Student: The target is a DUF3572 domain-containing protein from Rhodospirillales: MHDTMLSPASAEVTALRALAWLVTDQDRAMRFLALTGCDSQTLRQRAGEAEVLGAVLDFLLDDESALLAFADEVDLPAQSVALARHALPGALRR

The starting antibody Fv, numbered sequentially along each chain, is: VH: EVQLVESGGGLVQPGGSLRLSCAASGFIFNLYEMHWVRQAPGKGLEWVGALLPIDVTRYNSNLKSRFTISRDTSKNTVYLQMNSLRAEDTAVYYCARGRLPGGSLLLPYWGQGTLVTVSS VL: DIQMTQSPSSLSASVGDRVTITCRASESISIFLSWYQQKPGKAPKLLIYNANTLQSGVPSRFSGSGSGTDFTLTISSLQPEDFATYYCKQDYDVPFTFGQGTKVEIK

Modelled complex:
Amino acid sequence: MHDTMLSPASAEVTALRALAWLVTDQDRAMRFLALTGCDSQTLRQRAGEAEVLGAVLDFLLDDESALLAFADEVDLPAQSVALARHALPGALRR
Amino acid sequence: EVQLVESGGGLVQPGGSLRLSCAASGFIFNLYEMHWVRQAPGKGLEWVGALLPIDVTRYNSNLKSRFTISRDTSKNTVYLQMNSLRAEDTAVYYCARGRLPGGSLLLPYWGQGTLVTVSS
Amino acid sequence: DIQMTQSPSSLSASVGDRVTITCRASESISIFLSWYQQKPGKAPKLLIYNANTLQSGVPSRFSGSGSGTDFTLTISSLQPEDFATYYCKQDYDVPFTFGQGTKVEIK
Repeated sequence: MHDTMLSPASAEVTALRALAWLVTDQDRAMRFLALTGCDSQTLRQRAGEAEVLGAVLDFLLDDESALLAFADEVDLPAQSVALARHALPGALRR
Repeated sequence: EVQLVESGGGLVQPGGSLRLSCAASGFIFNLYEMHWVRQAPGKGLEWVGALLPIDVTRYNSNLKSRFTISRDTSKNTVYLQMNSLRAEDTAVYYCARGRLPGGSLLLPYWGQGTLVTVSS
Repeated sequence: DIQMTQSPSSLSASVGDRVTITCRASESISIFLSWYQQKPGKAPKLLIYNANTLQSGVPSRFSGSGSGTDFTLTISSLQPEDFATYYCKQDYDVPFTFGQGTKVEIK
């Protein structure tokens, strides 16, 4: 097994930090919205919901360049993103 | 060099309202969660709530109807609005910044606290 | 809400003593427990997280153990600066909760 688990609380905060980071760049934000079918209004209204947070982490996990840029900027090991995804509700819906 | 400075404490009558401020510096304010923790005189620590990224809030179950956490990003300041104050709300109120160094939401950075006294 | 119960509420000890403080969670919190030290008039200071990992700058005489519901903080040889109140905190889920504290006093 891998060596790190995340608590539910830390997984939520990791995902929210990822969302905050993602929306700081217009190109990243537009690509996320296009790939997920989410609009910006839905994102604002539902940011705290597990489904939205899971989608944010899945977006990063499917884009290694974005994942590494996020991890570097926010002082987290890149593995923490995958661990956070597994700790959030809905991980089994992949 | 994370720095957190609370202010706005003081004497207030029961039923009154008070807004505390926490001025923050030394980090990217939008990306980090900010917490409020209180301590009644001679008593233990009690988590009040947190402002998470994208302004998502979480509260102690017993306080959420009366307390609201918000921020002003232009001033790098987090607020705790306290309404319908009671004698049991008398405490030192700390703000703290969270950190995620390996799977836990930790509170390594604290301000010095501000005292709120309800009554007299 | 997850309740945290510390034991003992206070203890008296001499410099050089081995001190053990326990903390029990009302339900499993896996390893997600932290310990804080607080001196009078000061904000709490993080000592240990993830049950057994020392925060940077914390002396090696502090150690933690446990998982699930039962956790222990040990100070292997108490120093004059260690007389303080110690709190456990569950870091598993909101609302975060602290134990009621353990005051370590000079004998």

How does it sit?

Tutor: Every structure and binding outcome here is a prediction, with no experiment behind it. The heavy chain covers a target helix: heavy-chain Leu52, Pro53, Ile54, Val56 and Leu105 meet its nonpolar Val13, Leu16, Leu19 and Ala20. Heavy-chain Glu33 and Arg58 form salt bridges with target Arg17 and Glu12, respectively. Heavy-chain Gly103 and light-chain Phe32, Asp91 and Tyr92 hold target Met5 through Ser10.

Student: What's the binding verdict on heavy-chain Leu105 to Met?

Tutor: Indifferent: no real change is predicted. Met keeps the contact with target Val13 and adds Ala9, apparently one greasy side chain standing in for another. The starting design remains the current lead.

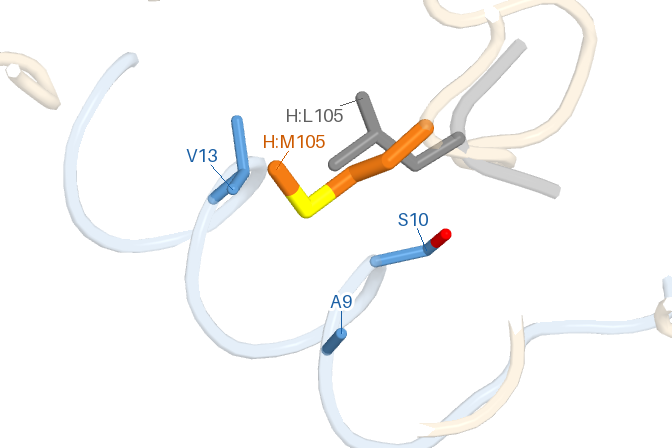
Heavy-chain Leu105 to Met near target Ala9, Ser10 and Val13, with the old side chain gray, the new orange and target residues blue. Only one of the repeated predictions is pictured each time, with dashes for its possible hydrogen bonds; a bond that most other predictions lack is treated as absent in the text.

Student: How does the variant with heavy-chain Leu31 to Trp and Gly103 to Thr, plus light-chain Tyr92 to Leu, compare with the current lead?

Tutor: It binds far worse, by prediction. All three original residues make backbone hydrogen bonds to the target. The variant has no reliable placement, so its contacts cannot reveal a culprit.

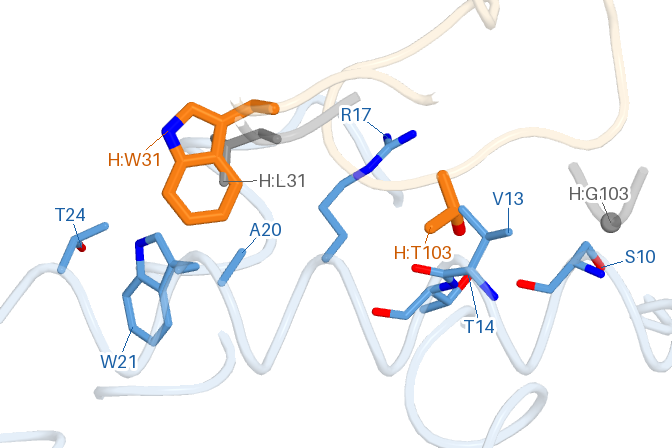
Heavy-chain Leu31 to Trp and Gly103 to Thr, overlaid on the earlier pose, near target Ser10, Arg17 and Ala20.

Student: Predict the consequence of heavy-chain Tyr32 to Phe, Pro53 to Tyr and Gly103 to Leu.

Tutor: Probably much weaker engagement, again without a trustworthy pose. Heavy-chain Tyr32 and Pro53 originally flank target Arg17. Heavy-chain Gly103 may lack room for a side chain, but neither substitution there comes alone.

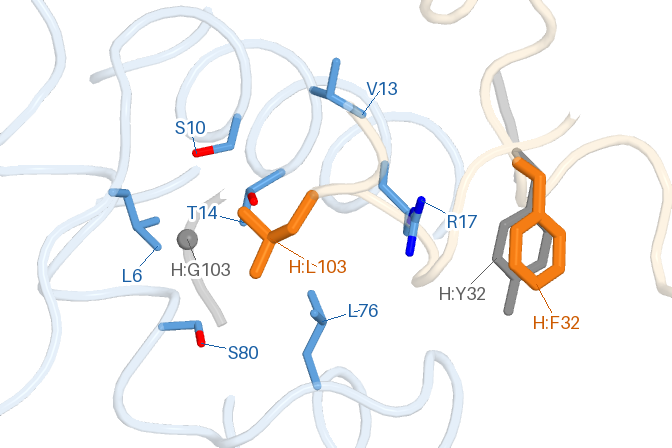
Heavy-chain Gly103 to Leu and Tyr32 to Phe, overlaid on the earlier pose, near target Ser10 and Arg17.

Student: Is the variant with heavy-chain Leu31 to Arg, Leu52 to Ile and Leu105 to Glu tighter or looser?

Tutor: Far looser, as modelled, and its position is uncertain. Charges replace leucines lying against target Ala20 and Val13, which could be costly, though the substitutions cannot be separated.

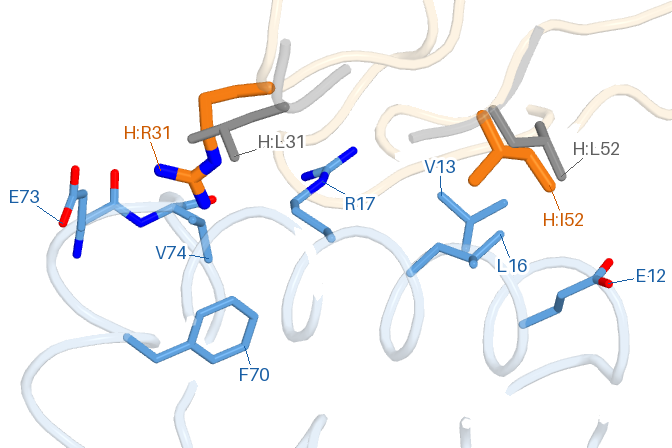
Heavy-chain Leu31 to Arg and Leu52 to Ile, overlaid on the earlier pose, near target Val13, Leu16 and Arg17.

Student: Is light-chain Asp91 to Leu an improvement?

Tutor: No, it's predicted to be on par. The hydrogen bond to target Ser7 uses the binder's backbone and survives, suggesting the acid is dispensable. The current lead stays.

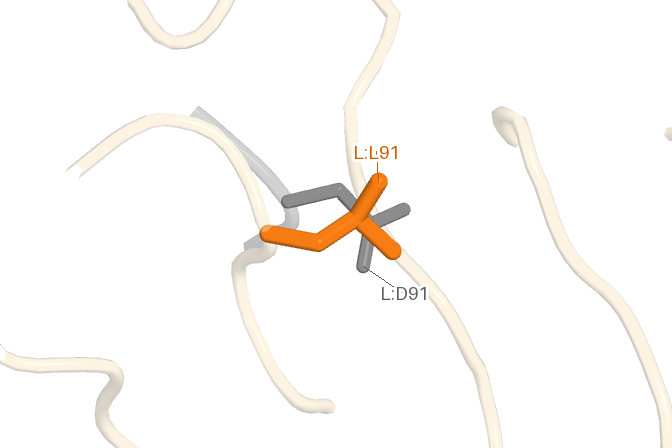
Light-chain Asp91 to Leu, with no target residue close enough to draw.

Student: Should heavy-chain Ser104 to Gly, with light-chain Phe32 to Leu and Asp93 to Glu, keep, gain or lose binding?

Tutor: It's expected to lose a great deal. Light-chain Phe32 originally covers target Met5, Leu6 and Ser7, while the other two only graze the target. No dependable pose emerges to explain the loss.

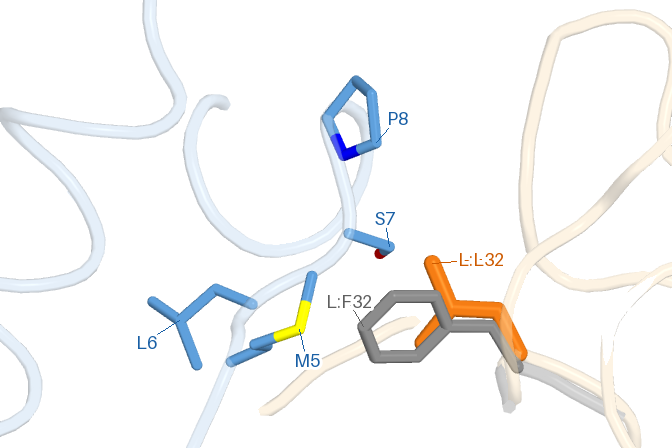
Light-chain Phe32 to Leu, overlaid on the earlier pose, near target Met5, Leu6 and Ser7.

Student: What's the verdict on heavy-chain Ser104 to His?

Tutor: Favorable: stronger predicted binding. Ser only brushes target Ser7 and Ser10, whereas the larger ring reaches Leu6, plausibly explaining the gain. Heavy-chain Leu105 also trades its contact with target Val13 for a backbone hydrogen bond to Ser10. This becomes the current lead.

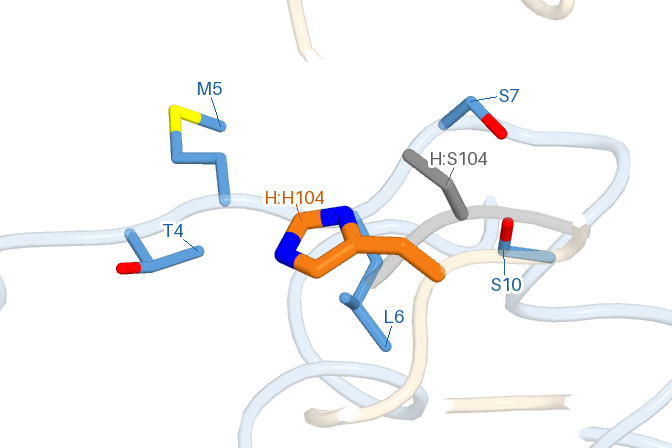
Heavy-chain Ser104 to His near target Leu6, Ser7 and Ser10.

Student: How does heavy-chain Ile54 to Met, with light-chain Phe32 to Leu and Asp91 to Glu, fare against the current lead?

Tutor: Predicted binding is about equal. Heavy-chain Met54 keeps target Leu19 and Ala20, exchanging Arg44 for Leu16 and Ala47. Light-chain Leu32 retains only target Ser7, and light-chain Glu91 and Tyr92 lose their hydrogen bonds. Gains may offset losses, and the current lead holds.

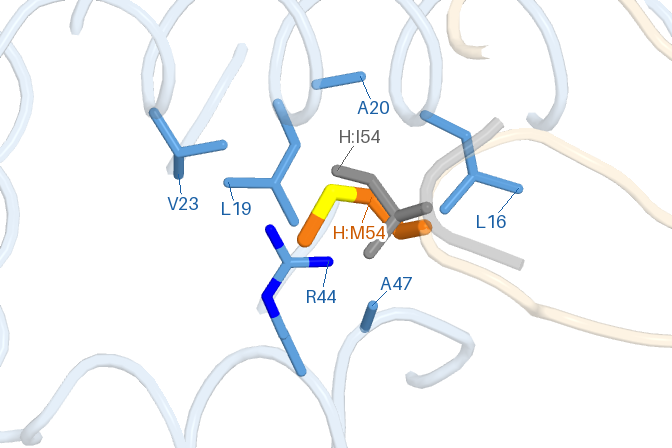
Heavy-chain Ile54 to Met near target Leu16, Leu19, Ala20 and Ala47.

Student: What follows from heavy-chain Leu100 to Ile, Pro101 to Ile and His104 to Ser?

Tutor: Probably stronger engagement. Heavy-chain Ile100 keeps target Val13 and swaps Arg17 for Ser10 and Leu76, while position 101 makes no lasting contact either way. Restoring Ser104 gives up target Leu6, but heavy-chain Gly103 regains its backbone bond with target Ser7. The branched Ile100 may fit better, though credit belongs to the group, which becomes the current lead.

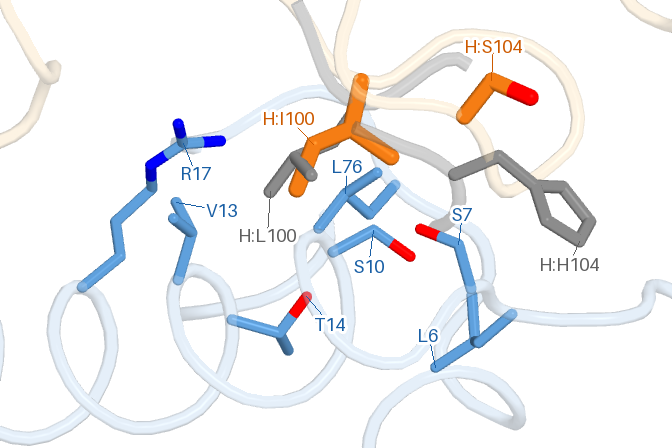
Heavy-chain Leu100 to Ile and His104 to Ser near target Leu6, Ser10, Val13 and Leu76.

Student: Is the variant with heavy-chain Glu33 to Asp, Val56 to Ile and Arg99 to Lys tighter or looser?

Tutor: Tighter, by prediction. The shorter heavy-chain Asp33 keeps the salt bridge to target Arg17 and adds contact with Val13. Heavy-chain Ile56 stays on target Leu16, while Lys99 loses Arg's salt bridge to target Asp75. Snugger packing on the helix may outweigh that loss. All three carry forward into the current lead.

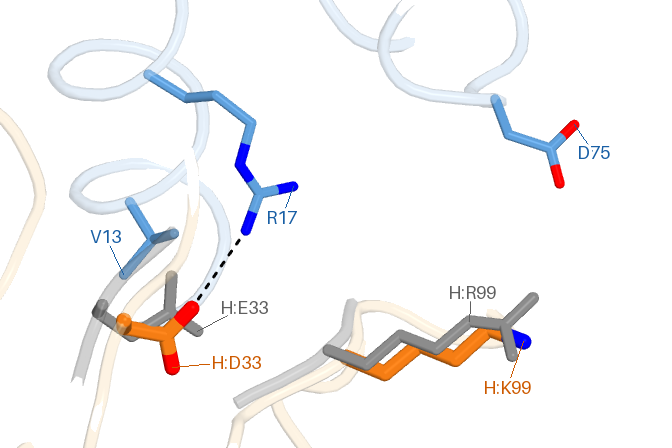
Heavy-chain Glu33 to Asp and Arg99 to Lys near target Val13, Arg17 and Asp75.

Student: Are heavy-chain Leu31 to Ile and Ile54 to Leu, with light-chain Phe32 to Met, an improvement?

Tutor: No, a large predicted step backward. Heavy-chain Ile31 keeps its backbone bond to target Arg17 but stops packing against Arg17, Ala20 and Trp21. Heavy-chain Leu54 loses target Leu16 and Ala47, and light-chain Met32 loses target Leu6. All remain nonpolar, so shape seems to matter.

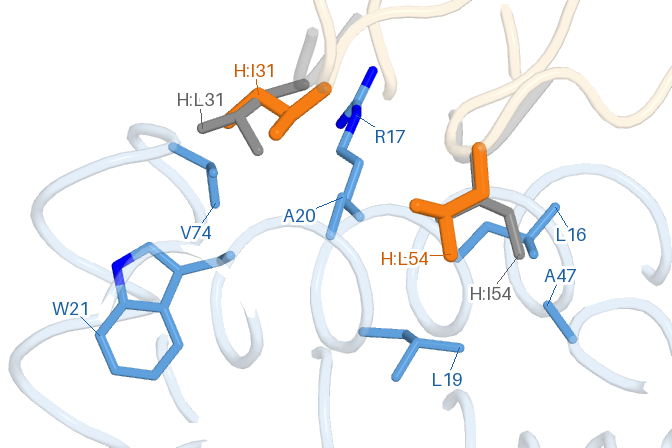
Heavy-chain Ile54 to Leu and Leu31 to Ile near target Leu16, Arg17, Ala20 and Trp21.

Student: Is heavy-chain Leu105 to Phe expected to keep, gain or lose binding?

Tutor: Likely to lose binding. Phe still meets target Ala9 and Val13, with a backbone hydrogen bond replacing packing at Ser10, but heavy-chain Asp33 loses target Val13. The rigid ring may crowd a space that accepts Leu or Met.

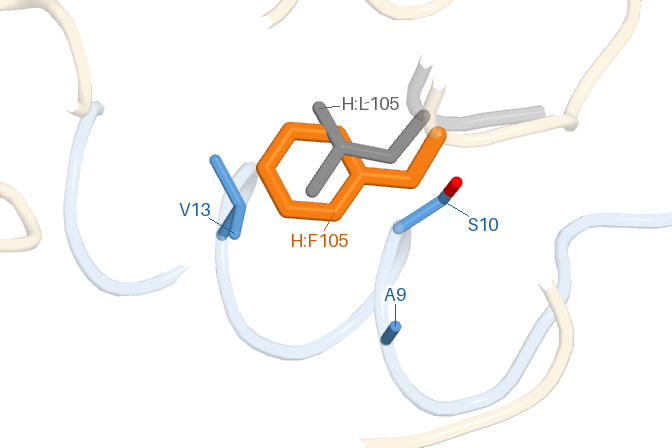
Heavy-chain Leu105 to Phe near target Ala9, Ser10 and Val13.

Student: And the verdict on heavy-chain Leu52 to Asn?

Tutor: Unfavorable: much weaker predicted binding. Asn still touches target Leu16, but a polar amide probably suits that greasy surface poorly. Heavy-chain Ile56 and Ile28 and light-chain Asp93 also lose their hold on target Leu16, Glu73 and Pro8, respectively.

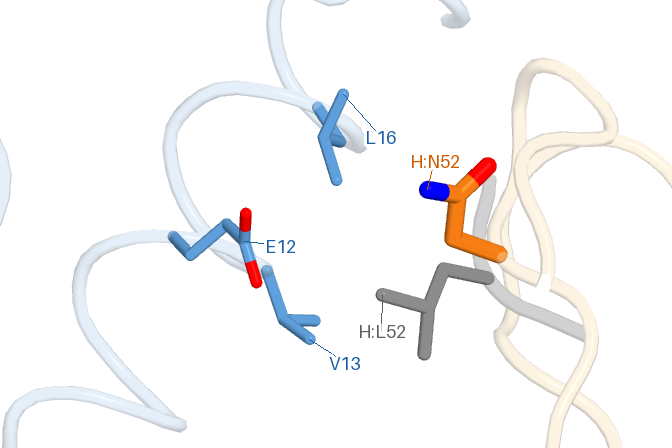
Heavy-chain Leu52 to Asn near target Glu12, Val13 and Leu16.

Student: Where does heavy-chain Leu52 to Lys leave the antibody relative to the current lead?

Tutor: Binding far worse, as modelled. Contact with target Leu16 persists, so contacts alone don't explain it. Partly burying a charge may be the cost, and nearby target Glu12 supplies no salt bridge to it.

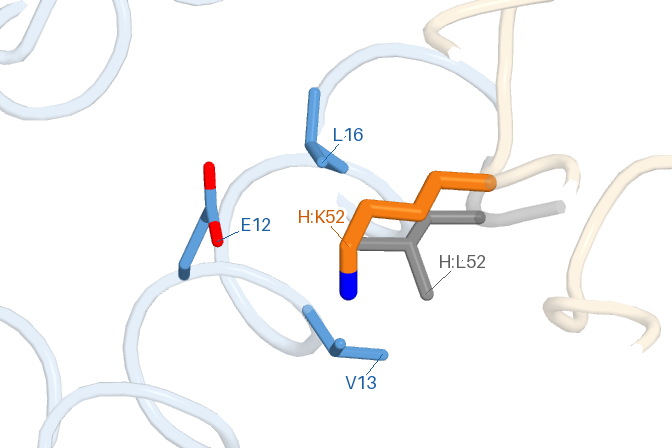
Heavy-chain Leu52 to Lys near target Glu12, Val13 and Leu16.

Student: What do you predict for heavy-chain Leu31 to Ile, Tyr32 to His and Asp33 to Glu?

Tutor: Probably weaker engagement. Heavy-chain Glu33 preserves the salt bridge to target Arg17, but Ile31 again loses its packing and His32 scarcely reaches that arginine. Thinner cover around it may be responsible, despite heavy-chain Arg58 gaining a hydrogen bond to target Gly48.

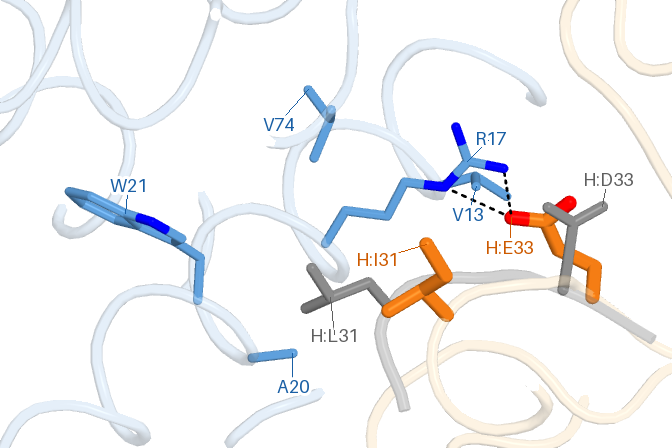
Heavy-chain Leu31 to Ile and Asp33 to Glu near target Val13, Arg17 and Trp21.

Student: Is heavy-chain Tyr32 to Leu and Ser104 to Arg, with light-chain Tyr92 to Ser, tighter or looser?

Tutor: Much looser, by prediction. Heavy-chain Arg104 gains hydrogen bonds to the backbone of target His2 and Met5. However, heavy-chain Leu32 leaves target Arg17, and light-chain Ser92 loses target Pro8 while keeping its backbone bond to Ala9. The new bonds apparently cannot compensate for two lost rings.

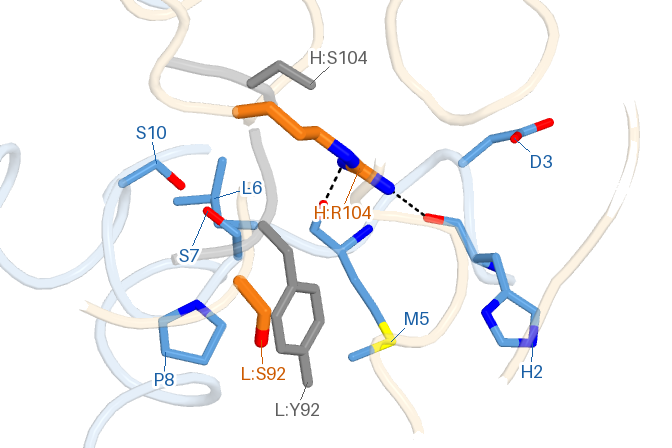
Heavy-chain Ser104 to Arg and light-chain Tyr92 to Ser near target His2, Met5 and Pro8.

Student: Which design comes out best?

Tutor: The one carrying heavy-chain Glu33 to Asp, Val56 to Ile, Arg99 to Lys, Leu100 to Ile and Pro101 to Ile. It has a confident modelled interface and is predicted to bind far better than the start: VH: EVQLVESGGGLVQPGGSLRLSCAASGFIFNLYDMHWVRQAPGKGLEWVGALLPIDITRYNSNLKSRFTISRDTSKNTVYLQMNSLRAEDTAVYYCARGKIIGGSLLLPYWGQGTLVTVSS VL: DIQMTQSPSSLSASVGDRVTITCRASESISIFLSWYQQKPGKAPKLLIYNANTLQSGVPSRFSGSGSGTDFTLTISSLQPEDFATYYCKQDYDVPFTFGQGTKVEIK

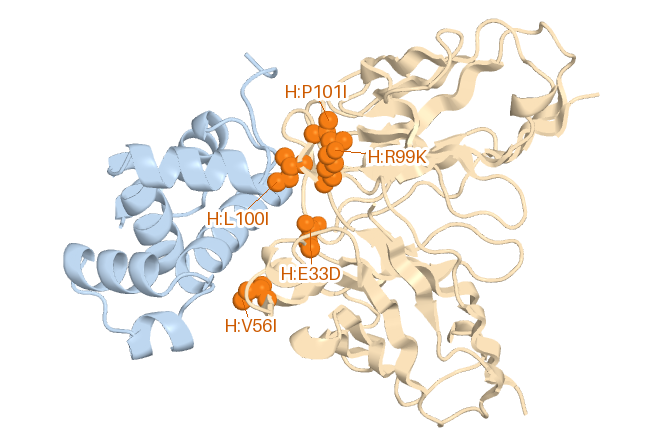
The final complex, target pale blue and binder pale orange, with side chains that differ from the start as orange spheres.

Student: So what does this target want?

Tutor: The predictions favor aliphatic side chains along its helix: heavy-chain Leu52, Ile54 and Ile56 at target Leu16, and heavy-chain Ile100 and Leu105 at target Val13. Target Arg17 suits an acid at heavy-chain 33, surrounded by Leu31, Tyr32 and Pro53, while target Glu12 pairs with heavy-chain Arg58. Target Met5 through Ser10 is held by backbone bonds from heavy-chain Gly103 and light-chain positions 91 and 92, plus the rings of light-chain Phe32, Tyr92 and Phe96.

The clearest things to avoid are polar or charged residues at heavy-chain 52 and a bulky ring at 105. Replacing heavy-chain Leu31, Tyr32 or Gly103, or light-chain Tyr92, also looks risky, though that evidence comes only from combined substitutions.